The starting design is an antibody Fv set against a polymerase nucleotidyl transferase domain-containing protein from Thermosediminibacteraceae. Every structure and outcome here is a prediction, and none comes from a binding measurement.

Target sequence: MVKAKNEIMEIISDYTGKLRKYIKINRVILFGSYAKGDALKESDVDLAIVSEDFGKMSFFERLELLYKCWNYDVGADLLGYTPEEFEELANKISFVAEILKTGIDVTSNNEKEGA

Starting design: VH: DVQLQESGPSLVKPSQTLSLTCSVTGDSNGVRVSSWIRKFPGNRLEYMGYVLAKYHNGYNPSLKSRISITRDTSKNQYYLDLNSVTTEDTATYYCANMLVRYWGQGTLVTVSA VL: DIVLTQSPATLSVTPGNSVSLSCRASQSVDRYVHWYQQKSHESPRLLIKYATTLMSGIPSRFSGSGSGTDFTLSINSVETEDFGMYFCQQYDGEQLTFGGGTKLEIK

Predicted complex (target, then binder):
């Protein structure tokens, strides 16, 4: 069954809460089918996580951490960028530029109540 | 504990497609990404590529148009397709996780007429 | 592509002696180097991550050193179980490559 948008937002909020035990989160972008509103039963939740702490990690180490924290019934495609990488790629023909065109910045939704 | 197991044919004819399956069992936290590595006769290892998500596949440039790595998350399986094989593709094929910490047993594939 | 050159290709040693295996990268890979051991008829085993960090369960006679372009795997007092192939691997960025390997064999 396709999950409702509010259910996905609750999952993202819980997920980012777990992640904050390891890294500071600068931005969270929901993209792909859930952001566009055309998700199917088998659709993954697509998230880009921007963190300055990824500068101390290789590409593959970032992915290991991101998937370590994902324990939900829905699948996920999880991407990690530093703010510098995200800004550089956003200004080019790139996957990040496509994420920004179609995605929803959900950072503030996941920082309700602050720290 | 994560366990990785390769399966597929042990003999493939030249010009055919080599298709292998990697099945992932056990504690799968952090093993949503599958990599494929092969070991040639003479002990040379080659990283073939990985699949992370539908938006992220990283392939060795030497294999570019011949390789496809895909996944079926409902079955916790990952697939390697290598097109237009030649005898030079004879190797032991391993699946592994993204950081190449856990390796499958390996499966020998011989390409021969 | 980042090329890793391992030397020597073959190293013959009497058990009890110490050895060092070299891995040289064609460009800096910082500390993003792994070392693997592969014995006959087995899958590779991760020995060292991050150039210097010994994996849990690996004997302390193994150690790694280096950063940038030059990396070394050292085995103090080689034991008979240590014979086999040793590979370095770099994982800087999205490009993963292996060295050609060093065969450690009994003298």
């Amino acid at each position: 069954m396709v999950k409702a948008k509010n259910e996905i937002m609750e999952i993202i909020s819980d997920y980012t809460g777990k992640l904050r035990k390891y890294i500071k989160i600068n931005r969270v972008i929901l993209f792909g089918s859930y952001a566009k509103g055309d998700a199917l039963k088998e659709s993954d939740v697509d998230l880009a996580i921007v963190s300055e702490d990824f500068g101390k990690m290789s590409f593959f180490e970032r992915l290991e951490l991101l998937y370590k924290c994902w324990n939900y019934d829905v699948g996920a495609d999880l991407l990690g960028y530093t703010p510098e990488e995200f800004e550089e790629l956003a200004n080019k023909i790139s996957f990040v530029a496509e994420i920004l065109k179609t995605g929803i910045d959900v950072t503030s939704n996941n920082e309700k109540e602050g720290a | 504990d994560v366990q990785l197991q390769e399966s597929g044919p042990s003999l493939v004819k030249p010009s055919q497609t080599l298709s292998l399956t990697c099945s992932v069992t056990g504690d799968s936290n952090g093993v949503r990404v599958s990599s494929w590595i092969r070991k040639f006769p003479g002990n040379r290892l080659e990283y073939m590529g990985y699949v992370l998500a539908k938006y992220h596949n990283g392939y060795n440039p030497s294999l570019k148009s011949r390789i496809s790595i895909t996944r079926d998350t409902s079955k916790n399986q990952y697939y390697l397709d290598l097109n237009s094989v030649t005898t030079e593709d004879t190797a032991t094929y391993y699946c592994a996780n993204m950081l190449v910490r856990y390796w499958g047993q390996g499966t020998l594939v011989t390409v021969s007429a | 592509d980042i090329v890793l050159t391992q030397s020597p290709a073959t190293l013959s040693v009497t058990p009890g002696n110490s050895v060092s295996l070299s891995c040289r990268a064609s460009q800096s890979v910082d500390r993003y180097v792994h070392w693997y051991q592969q014995k006959s008829h087995e899958s590779p085993r991760l020995l060292i991550k991050y150039a210097t960090t010994l994996m849990s369960g690996i004997p302390s006679r193994f150690s790694g050193s280096g950063s940038g372009t030059d990396f070394t795997l050292s085995i103090n007092s080689v034991e008979t179980e240590d014979f086999g192939m040793y590979f370095c691997q770099q994982y800087d960025g999205e490009q993963l490559t292996f060295g050609g390997g060093t065969k450690l064999e009994i003298k």

Binder residues are marked HC (heavy chain) or LC (light chain), and unmarked residues belong to the target. Numbering runs sequentially along each chain rather than following an antibody scheme.

CDR-H3 sits on a target helix, with HC M98 against L63 and HC L99 against F60 and E64. In CDR-H2, HC Y50 covers F59 and F60, HC L52 lies among L63, Y67 and L79, and HC Y55 and HC H56 reach F95. Framework residue HC R71 forms salt bridges with D44 and D77, while the light chain covers S58 through E61.

## Variant 1: HC 53 and 55, LC 32

HC A53→K and HC Y55→V in CDR-H2, with LC Y32→I in CDR-L1, are computed to be unfavorable. Originally, HC A53 touches D77, HC Y55 meets F31 and F95, and LC Y32 rests on S58. The variant cannot be placed reliably, so its contacts are unknown, though removing two aromatic rings may cost packing. The starting design remains the parent.

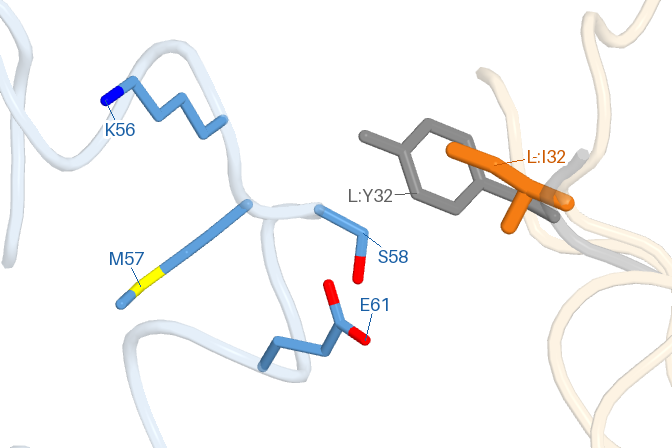
LC Y32→I is laid onto the parent's pose near K56, M57, S58 and E61, with the old side chain gray, the new one orange and target residues blue. The close-ups each come from a single predicted structure, whose polar contacts are dashed; only those that persist from model to model count as bonds in the text.

## Variant 2: HC 34, 98 and 99

Combining HC S34→G in CDR-H1 with HC M98→L and HC L99→F in CDR-H3 is computed to be favorable. HC L98 keeps L63 and adds F60, while HC F99 keeps E64 and trades F60 for L63. HC 34 makes no lasting contact in either form. The new CDR-H3 pair plausibly fits the helix's hydrophobic face better, although no mutation is tested alone. This variant becomes the parent.

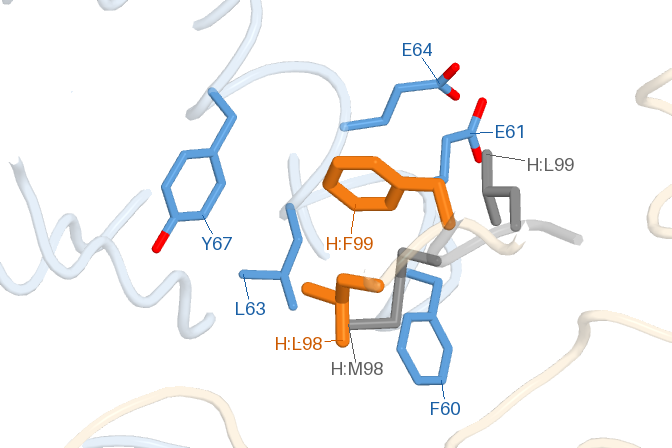
HC L99→F and HC M98→L are shown with F60, L63, E64 and Y67.

## Variant 3: LC 95

On its own, LC Q95→I in CDR-L3 is computed to be favorable. Neither side chain holds a contact with the target. Elsewhere, LC Y32 gains packing on M57, LC Y91 gains packing and a hydrogen bond with E64, and LC K49 loses its salt bridge to E64. The effect is presumably indirect, perhaps through loop shape. The mutation is carried forward.

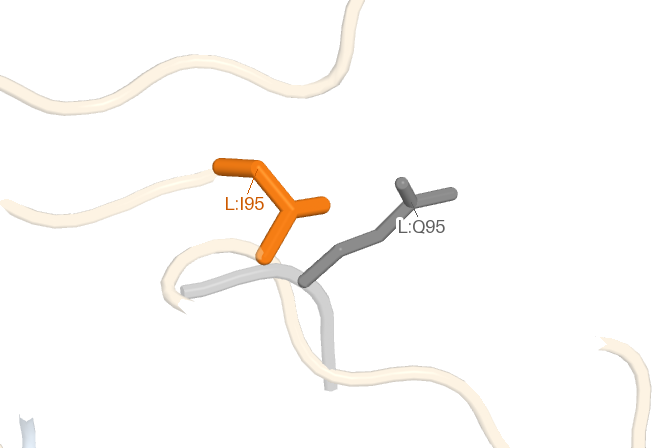
LC Q95→I is shown with no target residue near enough to draw.

## Variant 4: HC 99, LC 50 and 96

Together, HC F99→I, LC Y50→L in CDR-L2 and LC L96→G in CDR-L3 are computed to be strongly unfavorable. In this parent HC F99 contacts L63, E64 and Y67, whereas isoleucine only grazes F60. LC L50 loses the tyrosine's hydrogen bond to E64 and most of its contact with E61, and LC G96 leaves F60. Shrinking three interface side chains probably leaves the helix poorly covered, and none is kept.

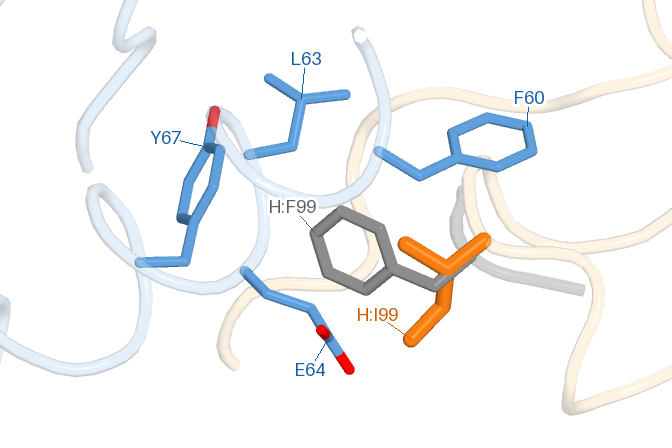
HC F99→I appears beside F60, L63, E64 and Y67.

## Variant 5: HC 29 and 33

The CDR-H1 pair HC N29→Q and HC V33→N is computed to be favorable. HC N29 only brushes W70 and N71 in the parent, while the longer glutamine lies against W70. HC N33 lightly touches Y67, where valine had no steady contact. Extra reach toward the tryptophan may help, but the two effects cannot be separated. Both mutations join the parent.

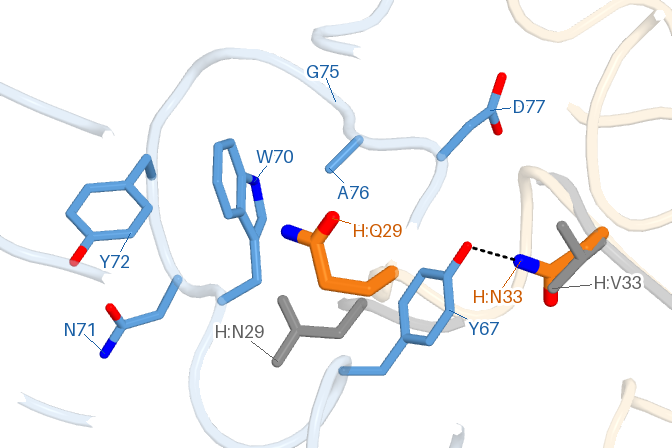
HC N29→Q and HC V33→N are shown near Y67, W70, N71 and Y72.

## Variant 6: HC 52 and 98

Introducing HC L52→F and HC L98→F is computed to be unfavorable. HC F52 keeps the leucine's partners, L63, Y67 and L79, and HC F98 adds F59 to F60 and L63. However, HC Y50 comes off F60 and LC Y91 stops packing against E64. The larger rings may crowd their neighbors. The parent keeps both leucines.

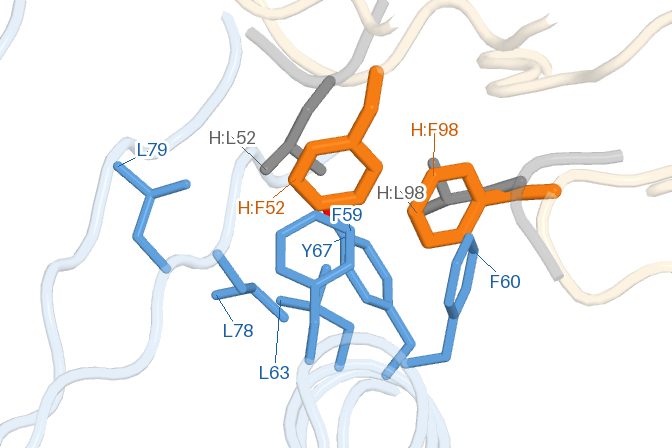
HC L52→F and HC L98→F are drawn with F59, F60, L63, Y67 and L79.

## Variant 7: HC 99

The single mutation HC F99→H is computed to be strongly unfavorable and is dropped. Histidine still meets L63 and E64, though LC Y32 loses M57 and LC Y91 loses E64. The unchanged local partners do not explain so large an effect. A smaller, more polar ring may simply be a poorer match for L63.

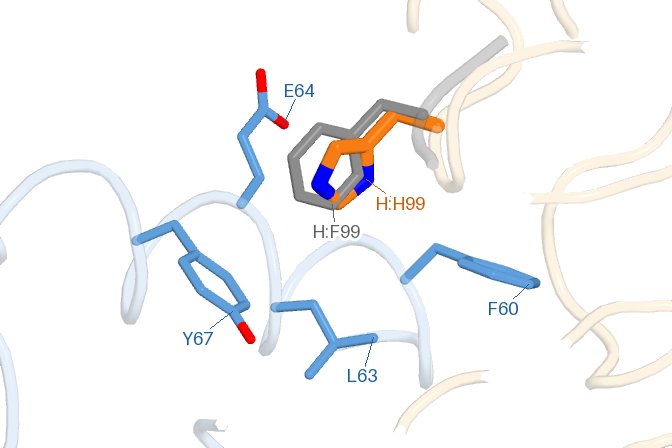
HC F99→H is shown among F60, L63, E64 and Y67.

## Variant 8: LC 91

In CDR-L3, LC Y91→S is computed to be about neutral, so the parent stands. Serine preserves the backbone hydrogen bond to S58 but gives up packing on F60 and E64 and the hydrogen bond to E64. LC K49 regains its salt bridge with E64, which may compensate. The tyrosine's side-chain contacts appear dispensable here.

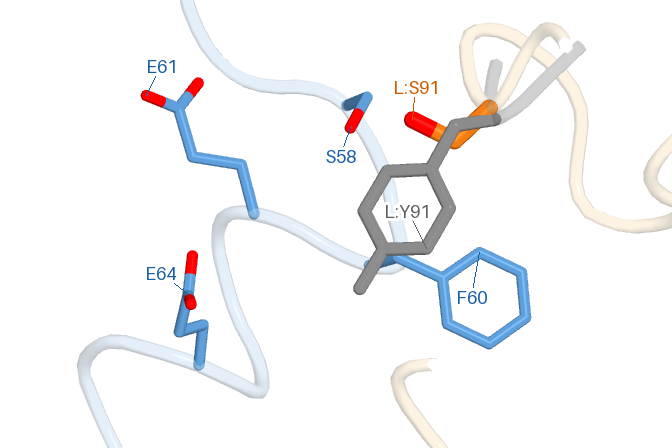
LC Y91→S appears with S58, F60, E61 and E64.

## Variant 9: HC 52 and 54, LC 94

HC L52→A and HC K54→G in CDR-H2, plus LC E94→R in CDR-L3, are computed to be highly unfavorable. Alanine no longer reaches L63, Y67 or L79. The faint contact at HC 54 moves from D77 to L79 and F95, LC 94 stays on F59, and LC Y91 loses E64. Vacating the leucine's hydrophobic site is a likely cause, though not an isolated one. The parent is retained.

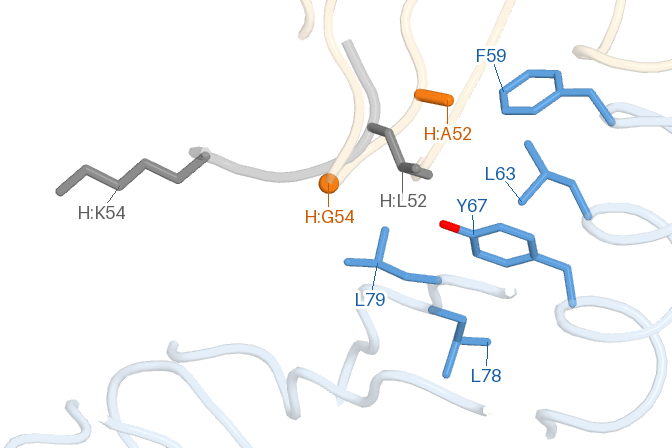
HC L52→A and HC K54→G are shown near L63, Y67 and L79.

## Variant 10: HC 99, LC 32

Pairing HC F99→H with LC Y32→T is computed to be strongly unfavorable, and neither is kept. In the parent, HC F99 covers L63 and E64. LC Y32 lies against M57, S58 and E61 and hydrogen-bonds to E61 and the backbone of K56 and S58. No dependable pose emerges for the variant. Histidine is already costly alone, so the share due to threonine is unknown.

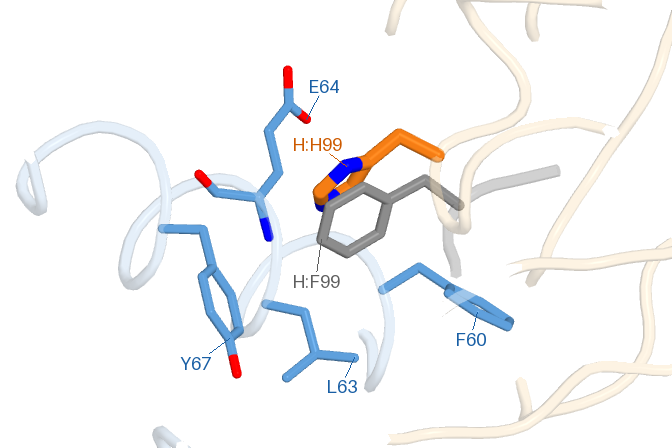
HC F99→H is drawn alongside F60, L63, E64 and Y67.

## Variant 11: HC 55 and 98, LC 92

The set of HC Y55→L, HC L98→F and, in CDR-L3, LC D92→G is computed to be unfavorable. HC 55 stays on F95, and LC 92 still skims S58 and F59. As in variant 6, HC F98 adds F59 while HC Y50 loses F60, suggesting competition for space. LC Y32 also loses M57, and E64 swaps its hydrogen bond with LC Y91 for a salt bridge with LC K49. The parent is unchanged.

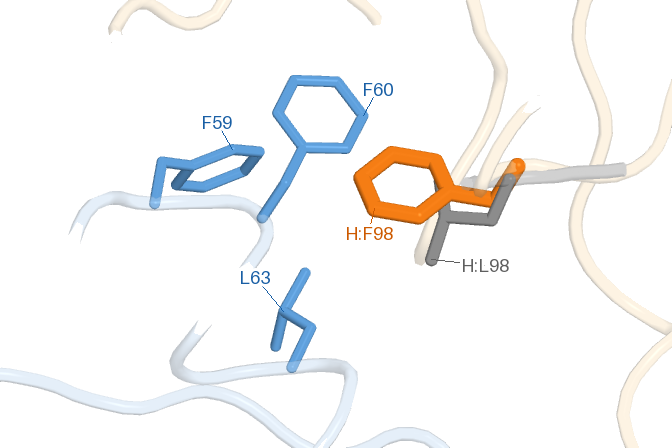
HC L98→F is shown against F59, F60 and L63.

## Variant 12: HC 55 and 98

With HC Y55→S and HC L98→E, the result is computed to be very unfavorable. Serine stays on F95 and adds a hydrogen bond to D77, but glutamate abandons F60 and L63. HC R32 also exchanges a salt bridge with D44 for a hydrogen bond to the Y67 backbone. A carboxylate probably suits the nonpolar site at HC 98 poorly, because burying it strips away water. Neither mutation is kept.

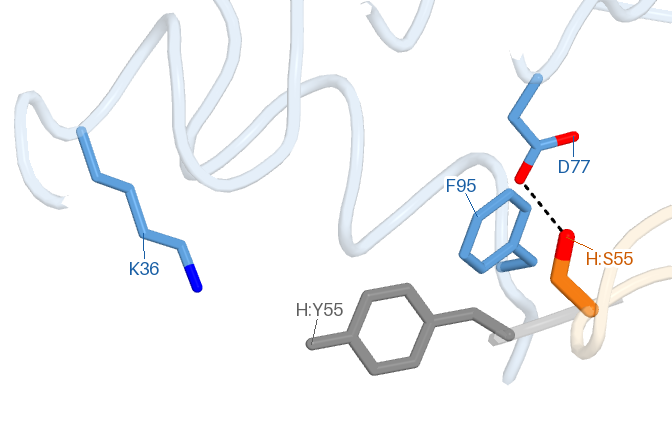
HC Y55→S appears near K36, D77 and F95.

## Variant 13: LC 93

LC G93→E in CDR-L3 is computed to make essentially no difference. Both residues have only glancing contact with F60, so the added charge probably faces solvent. The parent keeps glycine.

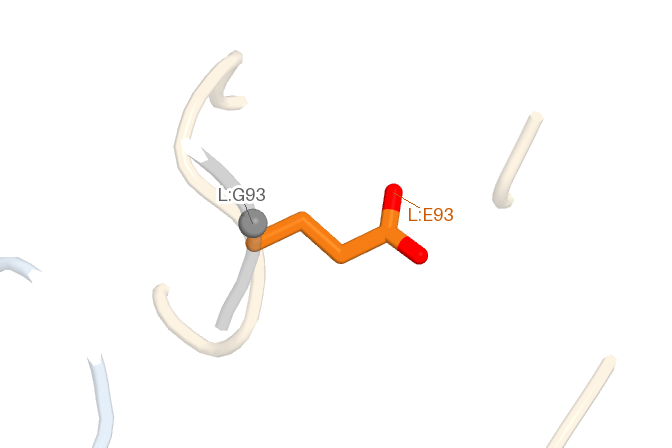
LC G93→E is shown without target residues, as none lies close enough to draw.

## Variant 14: HC 98

Made alone, HC L98→Y is computed to be strongly unfavorable. Tyrosine keeps F60 and L63 and adds F59, while LC Y91 loses E64. Variant 8 tolerates that loss, so the likelier problem is a bulky ring with a polar hydroxyl in a snug hydrophobic site. Touching more residues need not mean a better fit, and leucine stays.

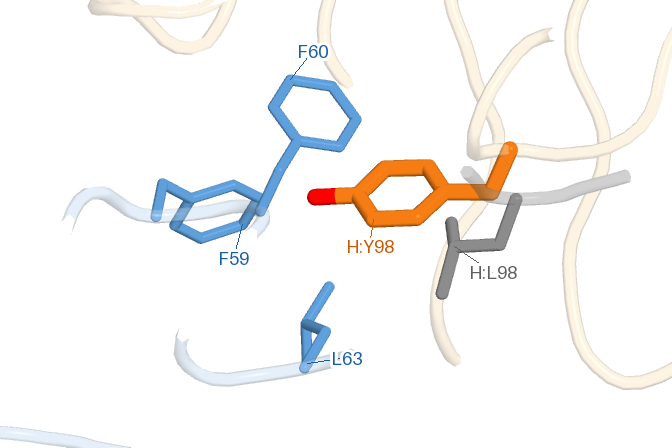
HC L98→Y is drawn with F59, F60 and L63.

## Variant 15: HC 52, 55 and 98

HC L52→S, HC Y55→I and HC L98→Y are jointly computed to be highly unfavorable and are discarded. Serine leaves L63, Y67 and L79 and merely grazes D77. HC I55 keeps F95 and HC Y98 keeps F60 and L63, while LC Y32 loses M57 and its bond to the S58 backbone. The tyrosine could account for the result alone, and the vacated HC 52 site may add to it.

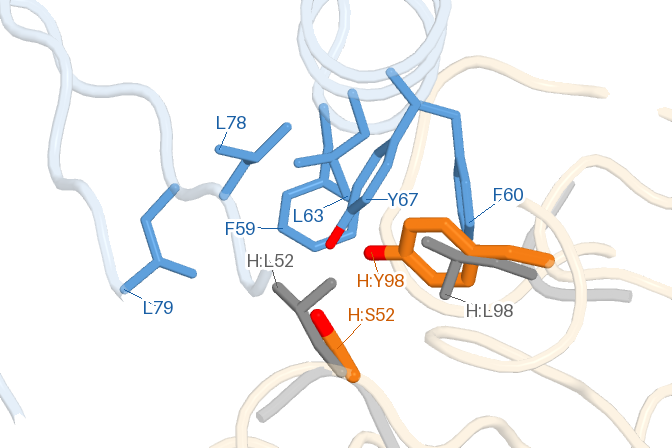
HC L98→Y and HC L52→S are shown with F59, F60, L63, Y67 and L79.

## Variant 16: HC 99, LC 91

The combination of HC F99→Y and LC Y91→R is computed to be strongly unfavorable. HC Y99 retains L63 and E64 and adds a hydrogen bond to the L63 backbone. LC R91 loses E64 and only brushes S58 and F60, and LC Y32 loses M57. Unlike the tolerated serine, arginine gives up the S58 hydrogen bond and brings a charge near F60, but either mutation could be responsible. The parent stands.

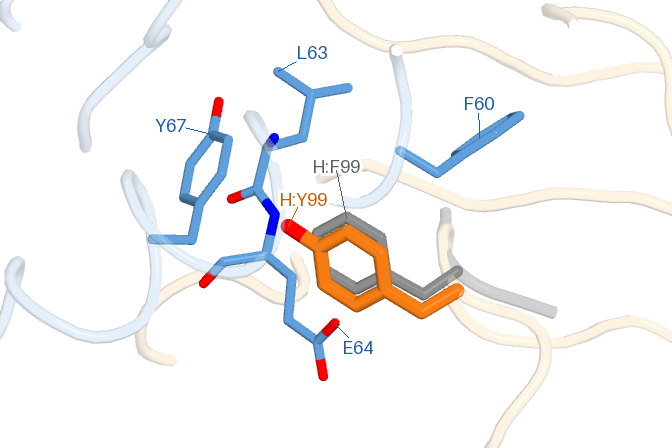
HC F99→Y appears among F60, L63, E64 and Y67.

## Variant 17: HC 29, LC 94

Little net change is computed for HC Q29→V with LC E94→Q, and they are not adopted. Valine leaves W70 for light contact with Y72, V74 and G75, while LC Q94 rests on F59 as glutamate does. Unless the effects cancel, neither the W70 contact nor the charge at LC 94 seems essential.

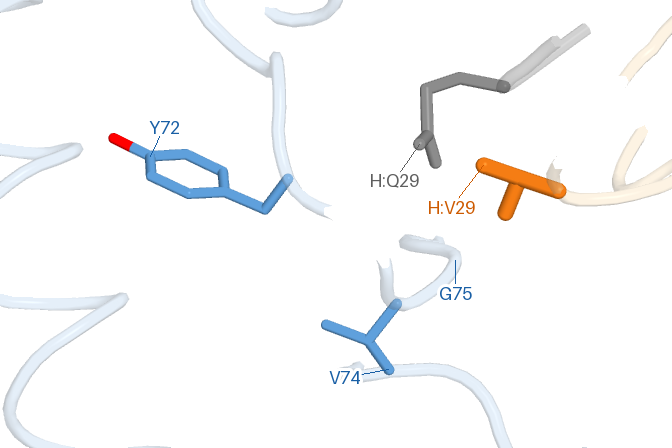
HC Q29→V is shown near Y72, V74 and G75, with the parent laid onto the variant's pose.

## Variant 18: HC 52 and 99

Making HC L52→Y and HC F99→R is computed to be very unfavorable. Tyrosine holds L63 and Y67 but loses L79, and arginine forms a salt bridge with E64 but leaves L63. LC Y91 loses its hydrogen bonds to S58 and E64, and LC Y32 loses M57. The new charge pair apparently cannot make up for these losses, so the parent is retained.

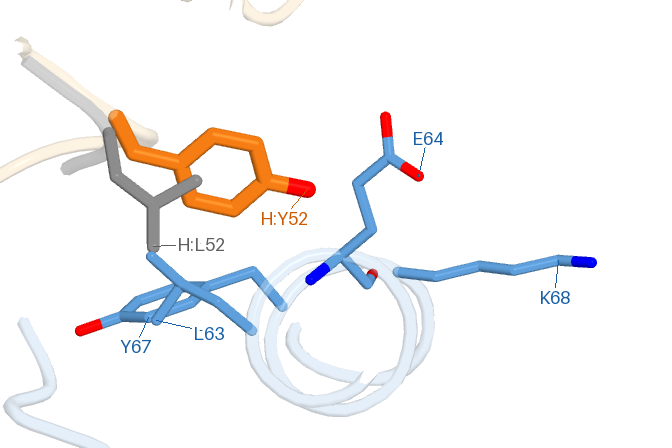
HC L52→Y is shown with L63, E64, Y67 and K68, with the parent laid onto the variant's pose.

## The resulting design

The best design is variant 5, which is computed to be far more favorable than the start. It carries HC N29→Q, HC V33→N, HC S34→G, HC M98→L, HC L99→F and LC Q95→I, and its interface is predicted with moderate confidence.

Final design: VH: DVQLQESGPSLVKPSQTLSLTCSVTGDSQGVRNGSWIRKFPGNRLEYMGYVLAKYHNGYNPSLKSRISITRDTSKNQYYLDLNSVTTEDTATYYCANLFVRYWGQGTLVTVSA VL: DIVLTQSPATLSVTPGNSVSLSCRASQSVDRYVHWYQQKSHESPRLLIKYATTLMSGIPSRFSGSGSGTDFTLSINSVETEDFGMYFCQQYDGEILTFGGGTKLEIK

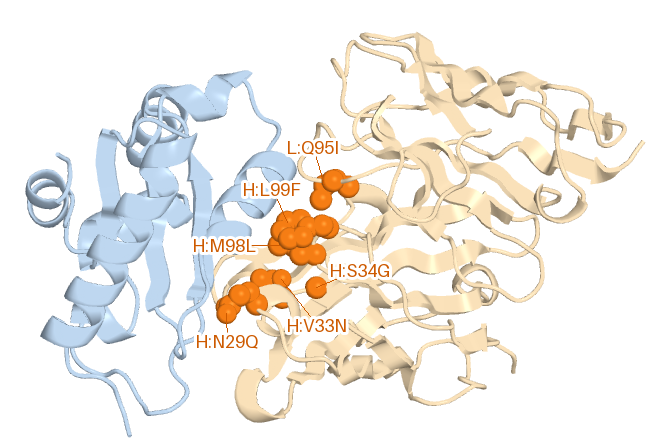
The final complex is shown with the target pale blue, the binder pale orange and side chains that differ from the start as orange spheres.

## What the target wants

The predictions favor closely fitted nonpolar side chains on the patch formed by F60, L63, Y67 and L79: leucine at HC 52, leucine at HC 98 and phenylalanine at HC 99. All three touch L63. Single mutations support the choices at HC 98 and HC 99, whereas the case for HC 52 rests on combinations. Isoleucine at LC 95 is also favored, despite having no steady contact.

Around this core, the favored model uses tyrosines that both pack and hydrogen-bond, with LC Y32 along K56 to E61 and LC Y50 at E61 and E64. HC Y55 covers F95, and HC Y50 and LC L96 cover F60. Arginines meet the acidic residues: HC R32 at D44, HC R71 at D44 and D77, and LC R31 at E61. None of these is tested alone. There appears to be more freedom at HC 29, LC 93 and LC 94, and LC 91 accepts serine.

The predictions argue against aromatic rings at HC 98 and histidine at HC 99. Combined mutations also suggest avoiding small or aromatic residues at HC 52 and charges at HC 98 or HC 99, even where a new salt bridge forms.